Q: The target is a DUF1840 domain-containing protein from Pseudomonadota: MSLYRFKSRETGDLVMLAQHGKRLLEILGKDPSGPGVVMHQQMPAAIQAIRDAIVLEEADQKRQIEEAAARGDVAPVFDQVSLRMRSAPFIEMLERCEKAGVEIVWGV

The starting design is a nanobody: EVQLVESGGGLVQPGRSLTLSCAASGFISSITVMGWYRQAPGKQRELVAAIIRGEPRYADSVKGRFTISRDNAKNSIYLQMNSLRPEDTALYYCAALVSDVLQYYWGQGTQVTVSS

Backbone model:
Amino acid sequence: MSLYRFKSRETGDLVMLAQHGKRLLEILGKDPSGPGVVMHQQMPAAIQAIRDAIVLEEADQKRQIEEAAARGDVAPVFDQVSLRMRSAPFIEMLERCEKAGVEIVWGV
Amino acid sequence: EVQLVESGGGLVQPGRSLTLSCAASGFISSITVMGWYRQAPGKQRELVAAIIRGEPRYADSVKGRFTISRDNAKNSIYLQMNSLRPEDTALYYCAALVSDVLQYYWGQGTQVTVSS
Repeated sequence: MSLYRFKSRETGDLVMLAQHGKRLLEILGKDPSGPGVVMHQQMPAAIQAIRDAIVLEEADQKRQIEEAAARGDVAPVFDQVSLRMRSAPFIEMLERCEKAGVEIVWGV
Repeated sequence: EVQLVESGGGLVQPGRSLTLSCAASGFISSITVMGWYRQAPGKQRELVAAIIRGEPRYADSVKGRFTISRDNAKNSIYLQMNSLRPEDTALYYCAALVSDVLQYYWGQGTQVTVSS
């Protein structure tokens, strides 16, 4: 089981399962396979992109549940840890780093 | 370097329809998401609908009533709003995300008011 590490001098490290970190970087349009950075000027856009992804995931899951029920099918099963839950610490990190004017890096 | 111009807002009665338009110009080839957001008085701006890599996606509150579409030849997106309700009253913004620089570009907004 591999880990992903987001680093900032403002917050210290945020560690998560690599699959979850990869998903967050994909939402931001960042390459998860190498080192990278989110500059503090980009953090409002990063937060917006993640919040939108959460809204859309929840809407899609609700739609799938309703469609299965309308067909008389068994409700679909989703990951126990939602995108909302996985991303909450990262959004907090982005908010703190934006306010402090400090970047977040990974793969270093 | 992306500019967005919205049009189509207005005052309409409940149950009626309205079409919003948003034309994009400038550096558009890197846009990965285009969408519509709305902000009602005293509320935070919320996503309404977006096209993400060519796929329409909708917030739950508008599913089945609103349709987003894109005309690539005109670099424009549209929001067809059917069965309008008073709670749809808001300032509607067009937005584009350019992933290369992780930056949103926003239009100035167009007012939609649904009232008897």

Numbering each chain sequentially, without an antibody scheme, how does the binder sit?

A: It lies against a mostly helical surface. In its framework, Y37 hydrogen-bonds to target D52, L47 rests on target D52 and L56, and D60 forms a salt bridge with target K62. CDR2's R57 meets target L56, while CDR3 covers target L28, G29, Q42, A45, A46 and Q48. All structures and outcomes here are computed predictions, untested by experiment.

Q: Take the binder mutations R53→E and Y58→E. R53 only grazes target E26, and Y58 grazes target L56 and A59. Would this design be expected to bind less well than the start?

A: Yes, it is predicted to bind less well. E53 lies against target E26, so repulsion may contribute, though its effect cannot be separated from that of E58. The start remains the running best.

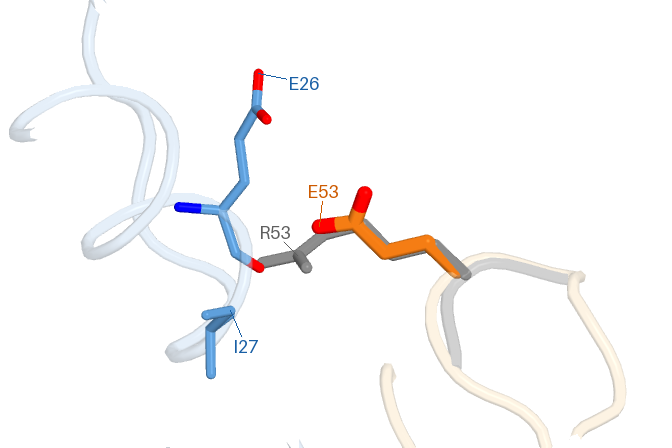
R53→E near target E26 and I27, with the old side chain overlaid in gray, the new one orange and target residues blue. Only one of the repeated predictions is pictured each time, with dashes for its possible hydrogen bonds; the description keeps to bonds found in a majority of the models.

Q: What about R53→V, L102→R and Q103→Y? L102 sits among target L28, Q42, A45 and A46, while the other two make little contact. Is that a predicted gain in affinity?

A: No, predicted affinity drops sharply, and no reliable pose emerges. Arginine may suit the leucine's largely nonpolar surroundings poorly.

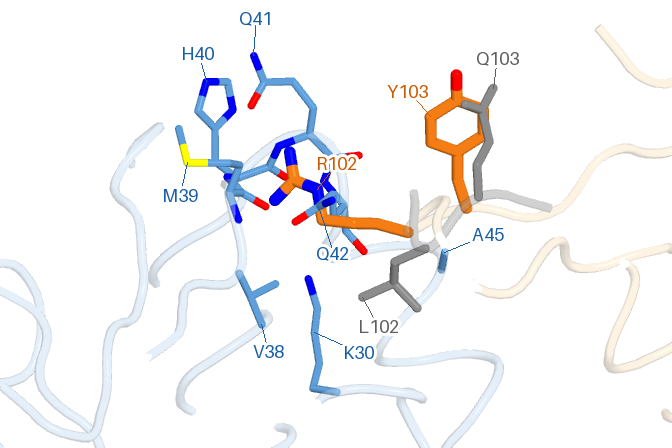
L102→R and Q103→Y, overlaid on the earlier pose near target V38, Q42 and A45.

Q: Consider T32→N, V33→I and R53→E. Neither CDR1 residue has a steady contact, and R53 brushes target E26. Does this design outperform the running best in modelled binding?

A: Yes, it is predicted to outperform it and becomes the running best. N32 hydrogen-bonds to the backbone of target I27 and meets G29 nearby, while I33 reaches target A49. E53 forms a salt bridge with target R23, though it stays near E26. The added CDR1 contacts plausibly help, but no mutation is isolated.

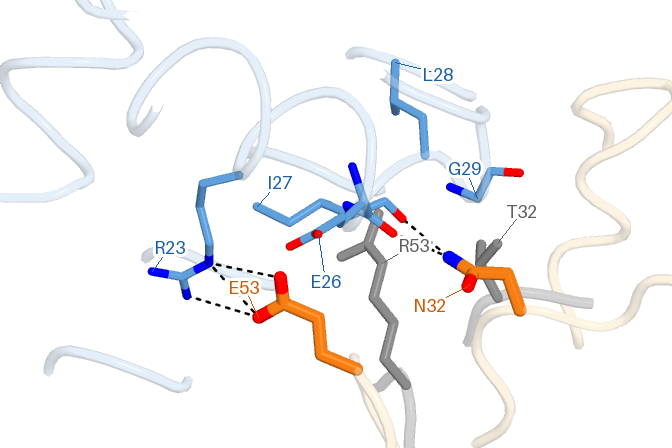
R53→E and T32→N, with the old binder overlaid, near target R23, E26, I27 and G29.

Q: Binder E53 now pairs with target R23, and R57 lies on target L56 and D60. Do E53→R and R57→D do anything to predicted binding?

A: Yes, they are predicted to weaken it greatly. The bridge to R23 disappears, and D57 puts a negative charge beside target D60, a likely source of repulsion.

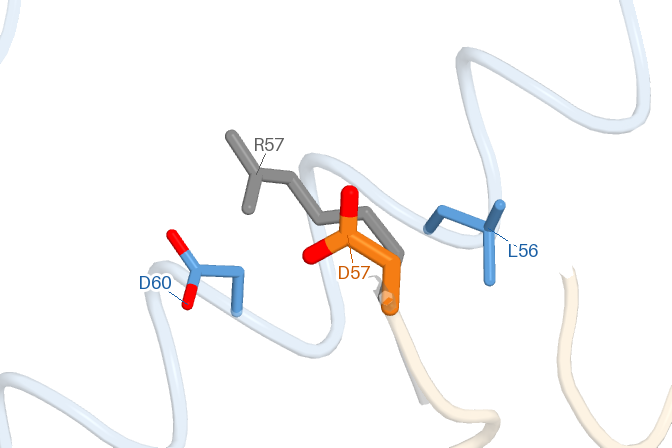
R57→D beside target L56 and D60.

Q: N32 holds target I27 and G29, Y58 skims target L56, and L97 lightly touches target I27, L28, A45 and A49. With N32→Y, Y58→M and L97→G, does the modelled binder hold on more tightly?

A: Seemingly not; its predicted grip loosens drastically, and its placement is uncertain. Tyrosine may not reproduce the asparagine's hydrogen bond, and glycine may slacken CDR3.

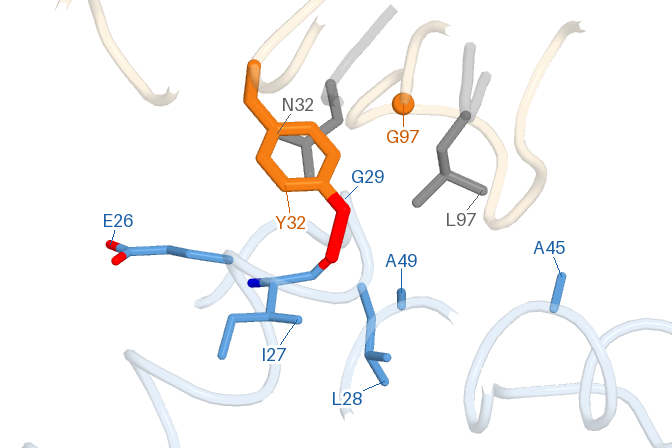
N32→Y and L97→G near target I27, G29, A45 and A49.

Q: Y104 lies across target A45, Q48 and A49, whereas Y58 is peripheral. Would Y58→F with Y104→W be expected to bind less well than the running best?

A: Yes, far less well by prediction, with no dependable pose. Both mutations keep an aromatic ring, but tryptophan may be too bulky against this helix.

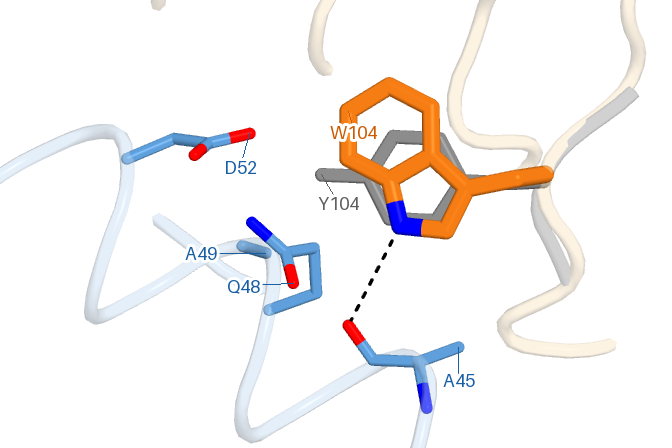
Y104→W beside target A45, Q48, A49 and D52.

Q: In the running best, L102 contacts target L28, V38 and Q42, and Y104 covers that same helix. Is L102→D with Y104→Q a predicted gain in affinity?

A: No, computed affinity falls steeply. There is no trustworthy pose, but replacing two large packing side chains with polar ones probably sacrifices buried surface.

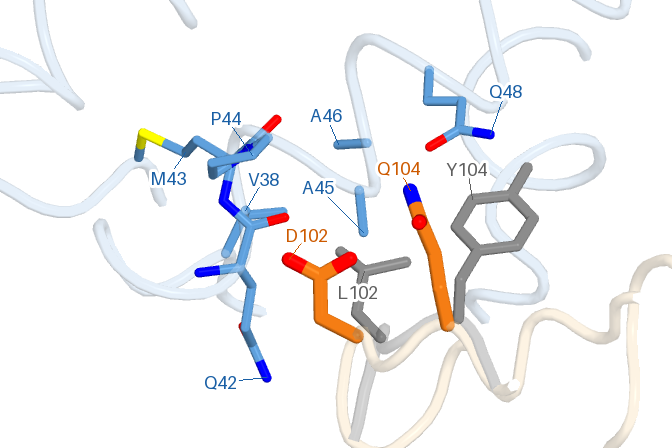
Y104→Q and L102→D, overlaid on the earlier pose near target V38, Q42, A45 and Q48.

Q: I33→T, E53→D and Y104→A alter two residues touching target A49 and the partner of target R23. Is this design expected to outperform the running best?

A: No, it underperforms badly in the predictions and finds no clear pose. All three side chains shrink, so they may no longer reach their partners.

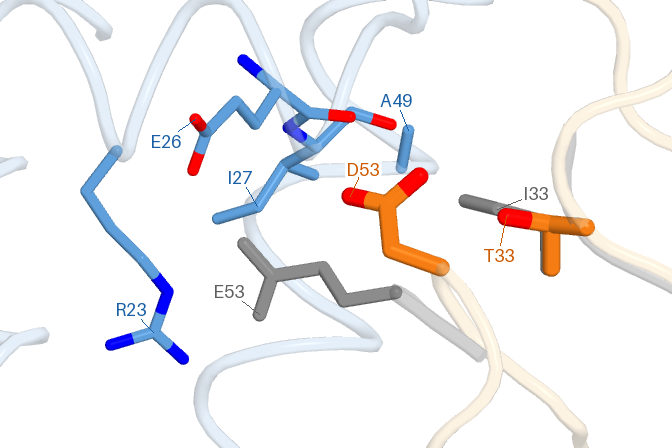
E53→D and I33→T, overlaid on the earlier pose near target R23, E26 and A49.

Q: L97 makes only glancing contacts, and S99 rests on target G29. Do L97→G and S99→G change modelled binding at all?

A: Yes, predicted binding is much weaker, and the pose is unresolved. Two glycines could leave CDR3 too flexible to hold its shape.

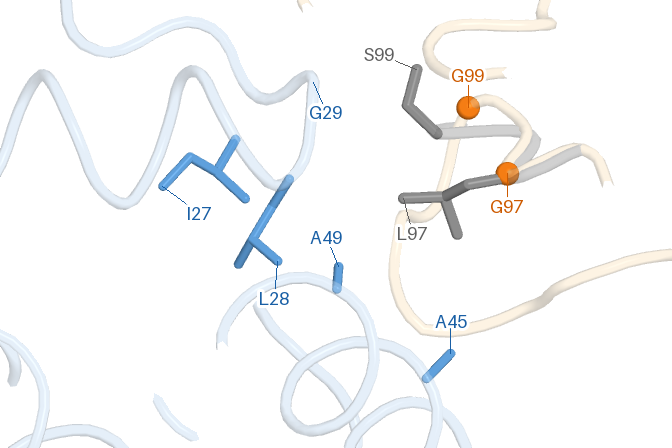
S99→G and L97→G, overlaid on the earlier pose near target L28, G29 and A49.

Q: Y58→D changes the peripheral tyrosine, and L102→K replaces the leucine against target L28, V38 and Q42. Is the predicted hold any tighter?

A: Seemingly not; the computed grip is far looser, without a credible pose. As with arginine and aspartate, a charge at binder position 102 may be costly to bury, although each comes with other mutations.

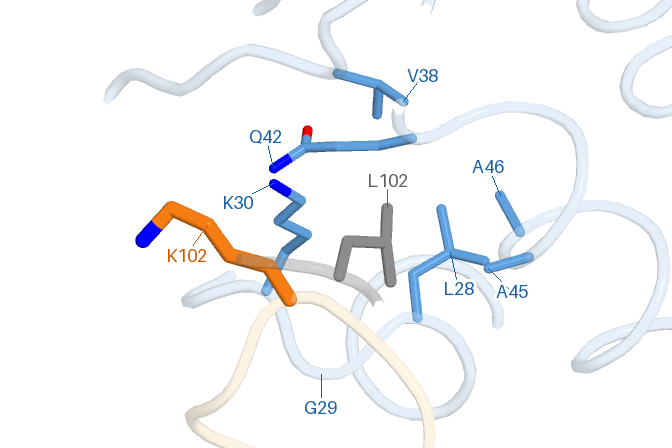
L102→K among target L28, K30, V38 and Q42.

Q: N32 bonds to target I27, I52 rests on target A53, and E53 pairs with target R23. Would N32→T, I52→K and E53→R be expected to bind less well?

A: Yes, predicted binding is far poorer, and new contacts cannot be assigned. The design probably gives up both polar links while bringing lysine to a nonpolar spot.

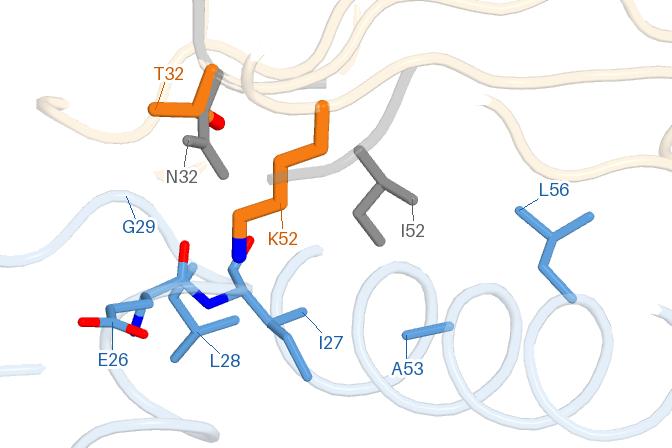
N32→T and I52→K, overlaid on the earlier pose near target I27, G29 and A53.

Q: I33 touches target A49, and E53 has its bridge to target R23. Does I33→Y with E53→Q raise computed affinity?

A: No, it reduces predicted affinity. Y33 merely brushes target I27, Q53 has no steady partner, and N32 loses its contacts, although Y104 gains a hydrogen bond to target D52. The large ring may displace CDR1.

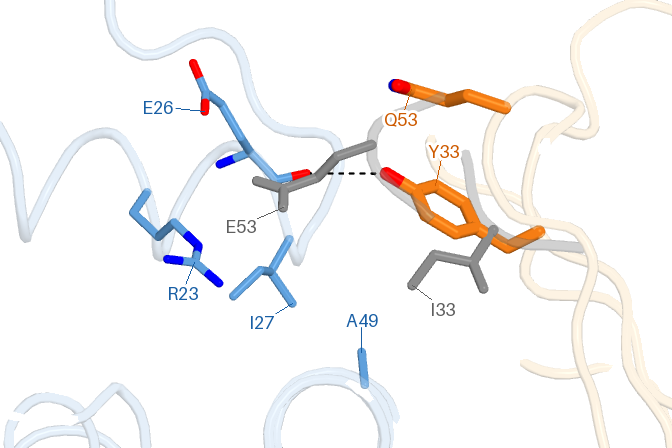
I33→Y and E53→Q near target R23, E26, I27 and A49.

Q: Binder A59 skims target L56 and the target's own A59, while binder Q103 skims target A45. Does A59→I with Q103→V outperform the running best in modelled binding?

A: No, it is predicted to underperform by a wide margin. Both positions still make only faint contact. Binder D60 comes near the like-charged target E66, but the contacts do not really explain so large a loss.

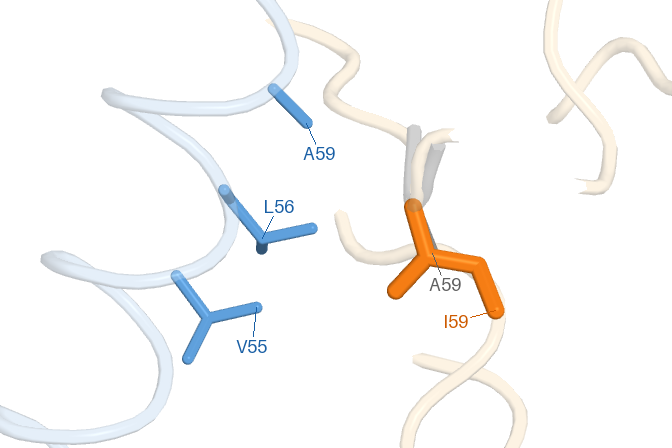
Binder A59→I beside target V55, L56 and A59.

Q: S99 meets target G29, and L102 meets target L28, V38 and Q42. Do S99→P and L102→V have any predicted effect?

A: Yes, they severely weaken modelled binding, leaving no convincing pose. Proline may distort the loop, and valine may be too short to stand in for leucine.

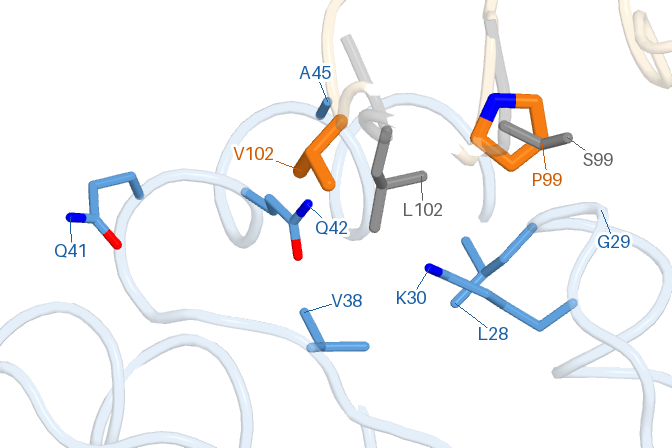
L102→V and S99→P, overlaid on the earlier pose near target L28, G29, V38 and Q42.

Q: I33→G and L102→N replace the side chains lying on target A49 and around target V38. Does the modelled design hold on more tightly?

A: Seemingly not; its predicted hold is much weaker and its position uncertain. Losing nonpolar packing in two loops is a plausible cause.

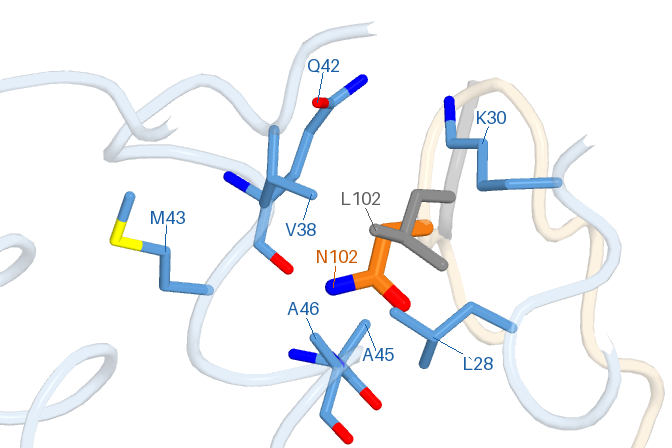
L102→N, overlaid on the earlier pose near target L28, V38 and Q42.

Q: E53 bridges to target R23 while sitting near target E26, and Y58 grazes target L56, A59 and R63. Would E53→G with Y58→E be expected to bind less well?

A: No, it is predicted to bind better and becomes the running best. G53 has no steady contact and E58 very little, but R57 gains a salt bridge with target D60, and S99 a backbone hydrogen bond to target K30. Glycine may relieve repulsion from target E26 and let the binder settle differently. Y58→E also appears in an earlier losing design, so its contribution is unclear.

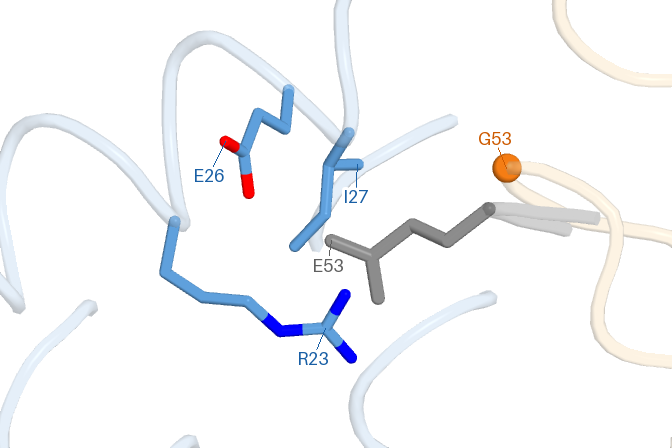
E53→G near target R23, E26 and I27.

Q: Binder I52 now contacts target I27 and A53, and L97 still only skirts target I27, L28, A45 and A49. Is I52→L with L97→F a predicted gain in affinity?

A: Yes, predicted affinity improves, and both mutations join the running best. L52 keeps the contact with target A53, and F97 presses against target L28, A45 and A49. L102 shifts from target L28 to K30, and Y104 hydrogen-bonds to target D52. The phenyl ring probably fills space that leucine leaves open, though L52 may share the credit.

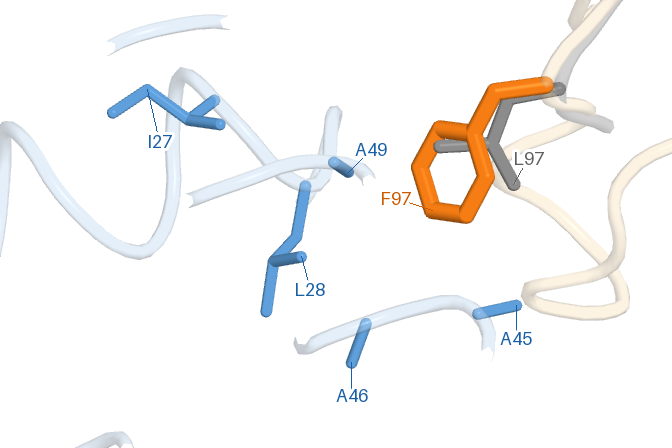
L97→F among target I27, L28, A45, A46 and A49.

Q: I33 rests on target A49, and S99 touches target G29 and bonds to K30 beside it. Is I33→Y with S99→T expected to outperform the running best?

A: No, its predicted binding is far worse. Y33 hydrogen-bonds to target D52 and T99 meets target L28 and G29, but N32 loses its hold on target E26, I27 and G29. Both designs with Y33 lose N32's contacts, which suggests that the ring pushes CDR1 out of place.

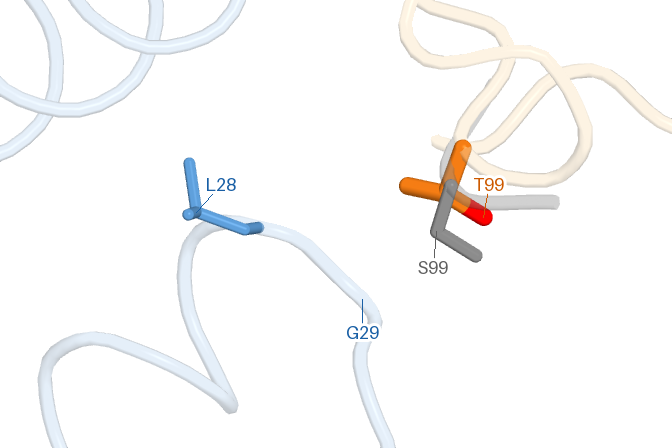
S99→T beside target L28 and G29.

Q: Which design comes out best overall?

A: The one carrying T32→N, V33→I, I52→L, R53→G, Y58→E and L97→F. It is predicted to bind far better than the start, with a confidently modelled interface.

Its sequence is: EVQLVESGGGLVQPGRSLTLSCAASGFISSINIMGWYRQAPGKQRELVAAILGGEPREADSVKGRFTISRDNAKNSIYLQMNSLRPEDTALYYCAAFVSDVLQYYWGQGTQVTVSS

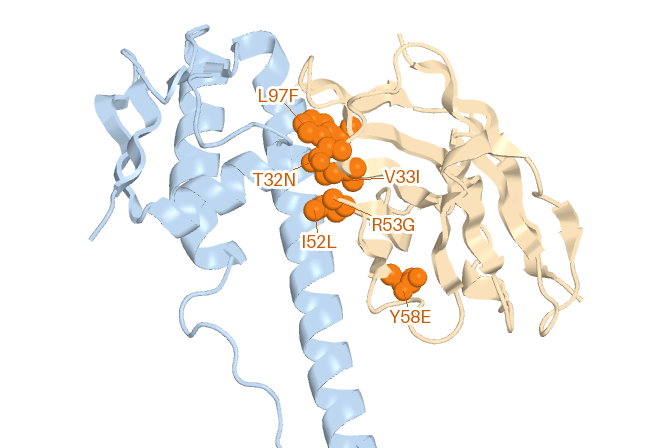
The final complex, with the target pale blue, the binder pale orange and side chains that differ from the start as orange spheres.

Q: What does this target want from a binder?

A: The predictions favor close nonpolar packing over target L28, V38, A45, A49 and A53, supplied by binder I33, L52, F97, L102 and Y104, with L47 on target V55 and L56. Around that patch they favor hydrogen bonds: a compact N32 to the backbone of target E26 and I27, Y37 and Y104 to target D52, and backbone links from S99 and V101 to target K30 and Q42. Binder R57, D60 and K63 offer opposite charges to target D60, K62 and E66, respectively.

Because the mutations come in groups, rules for single positions are inferences. The predictions argue against tyrosine at binder position 33, glycine at 97, charged or shorter side chains at 102, replacing S99 or Y104, and an acid facing target D60.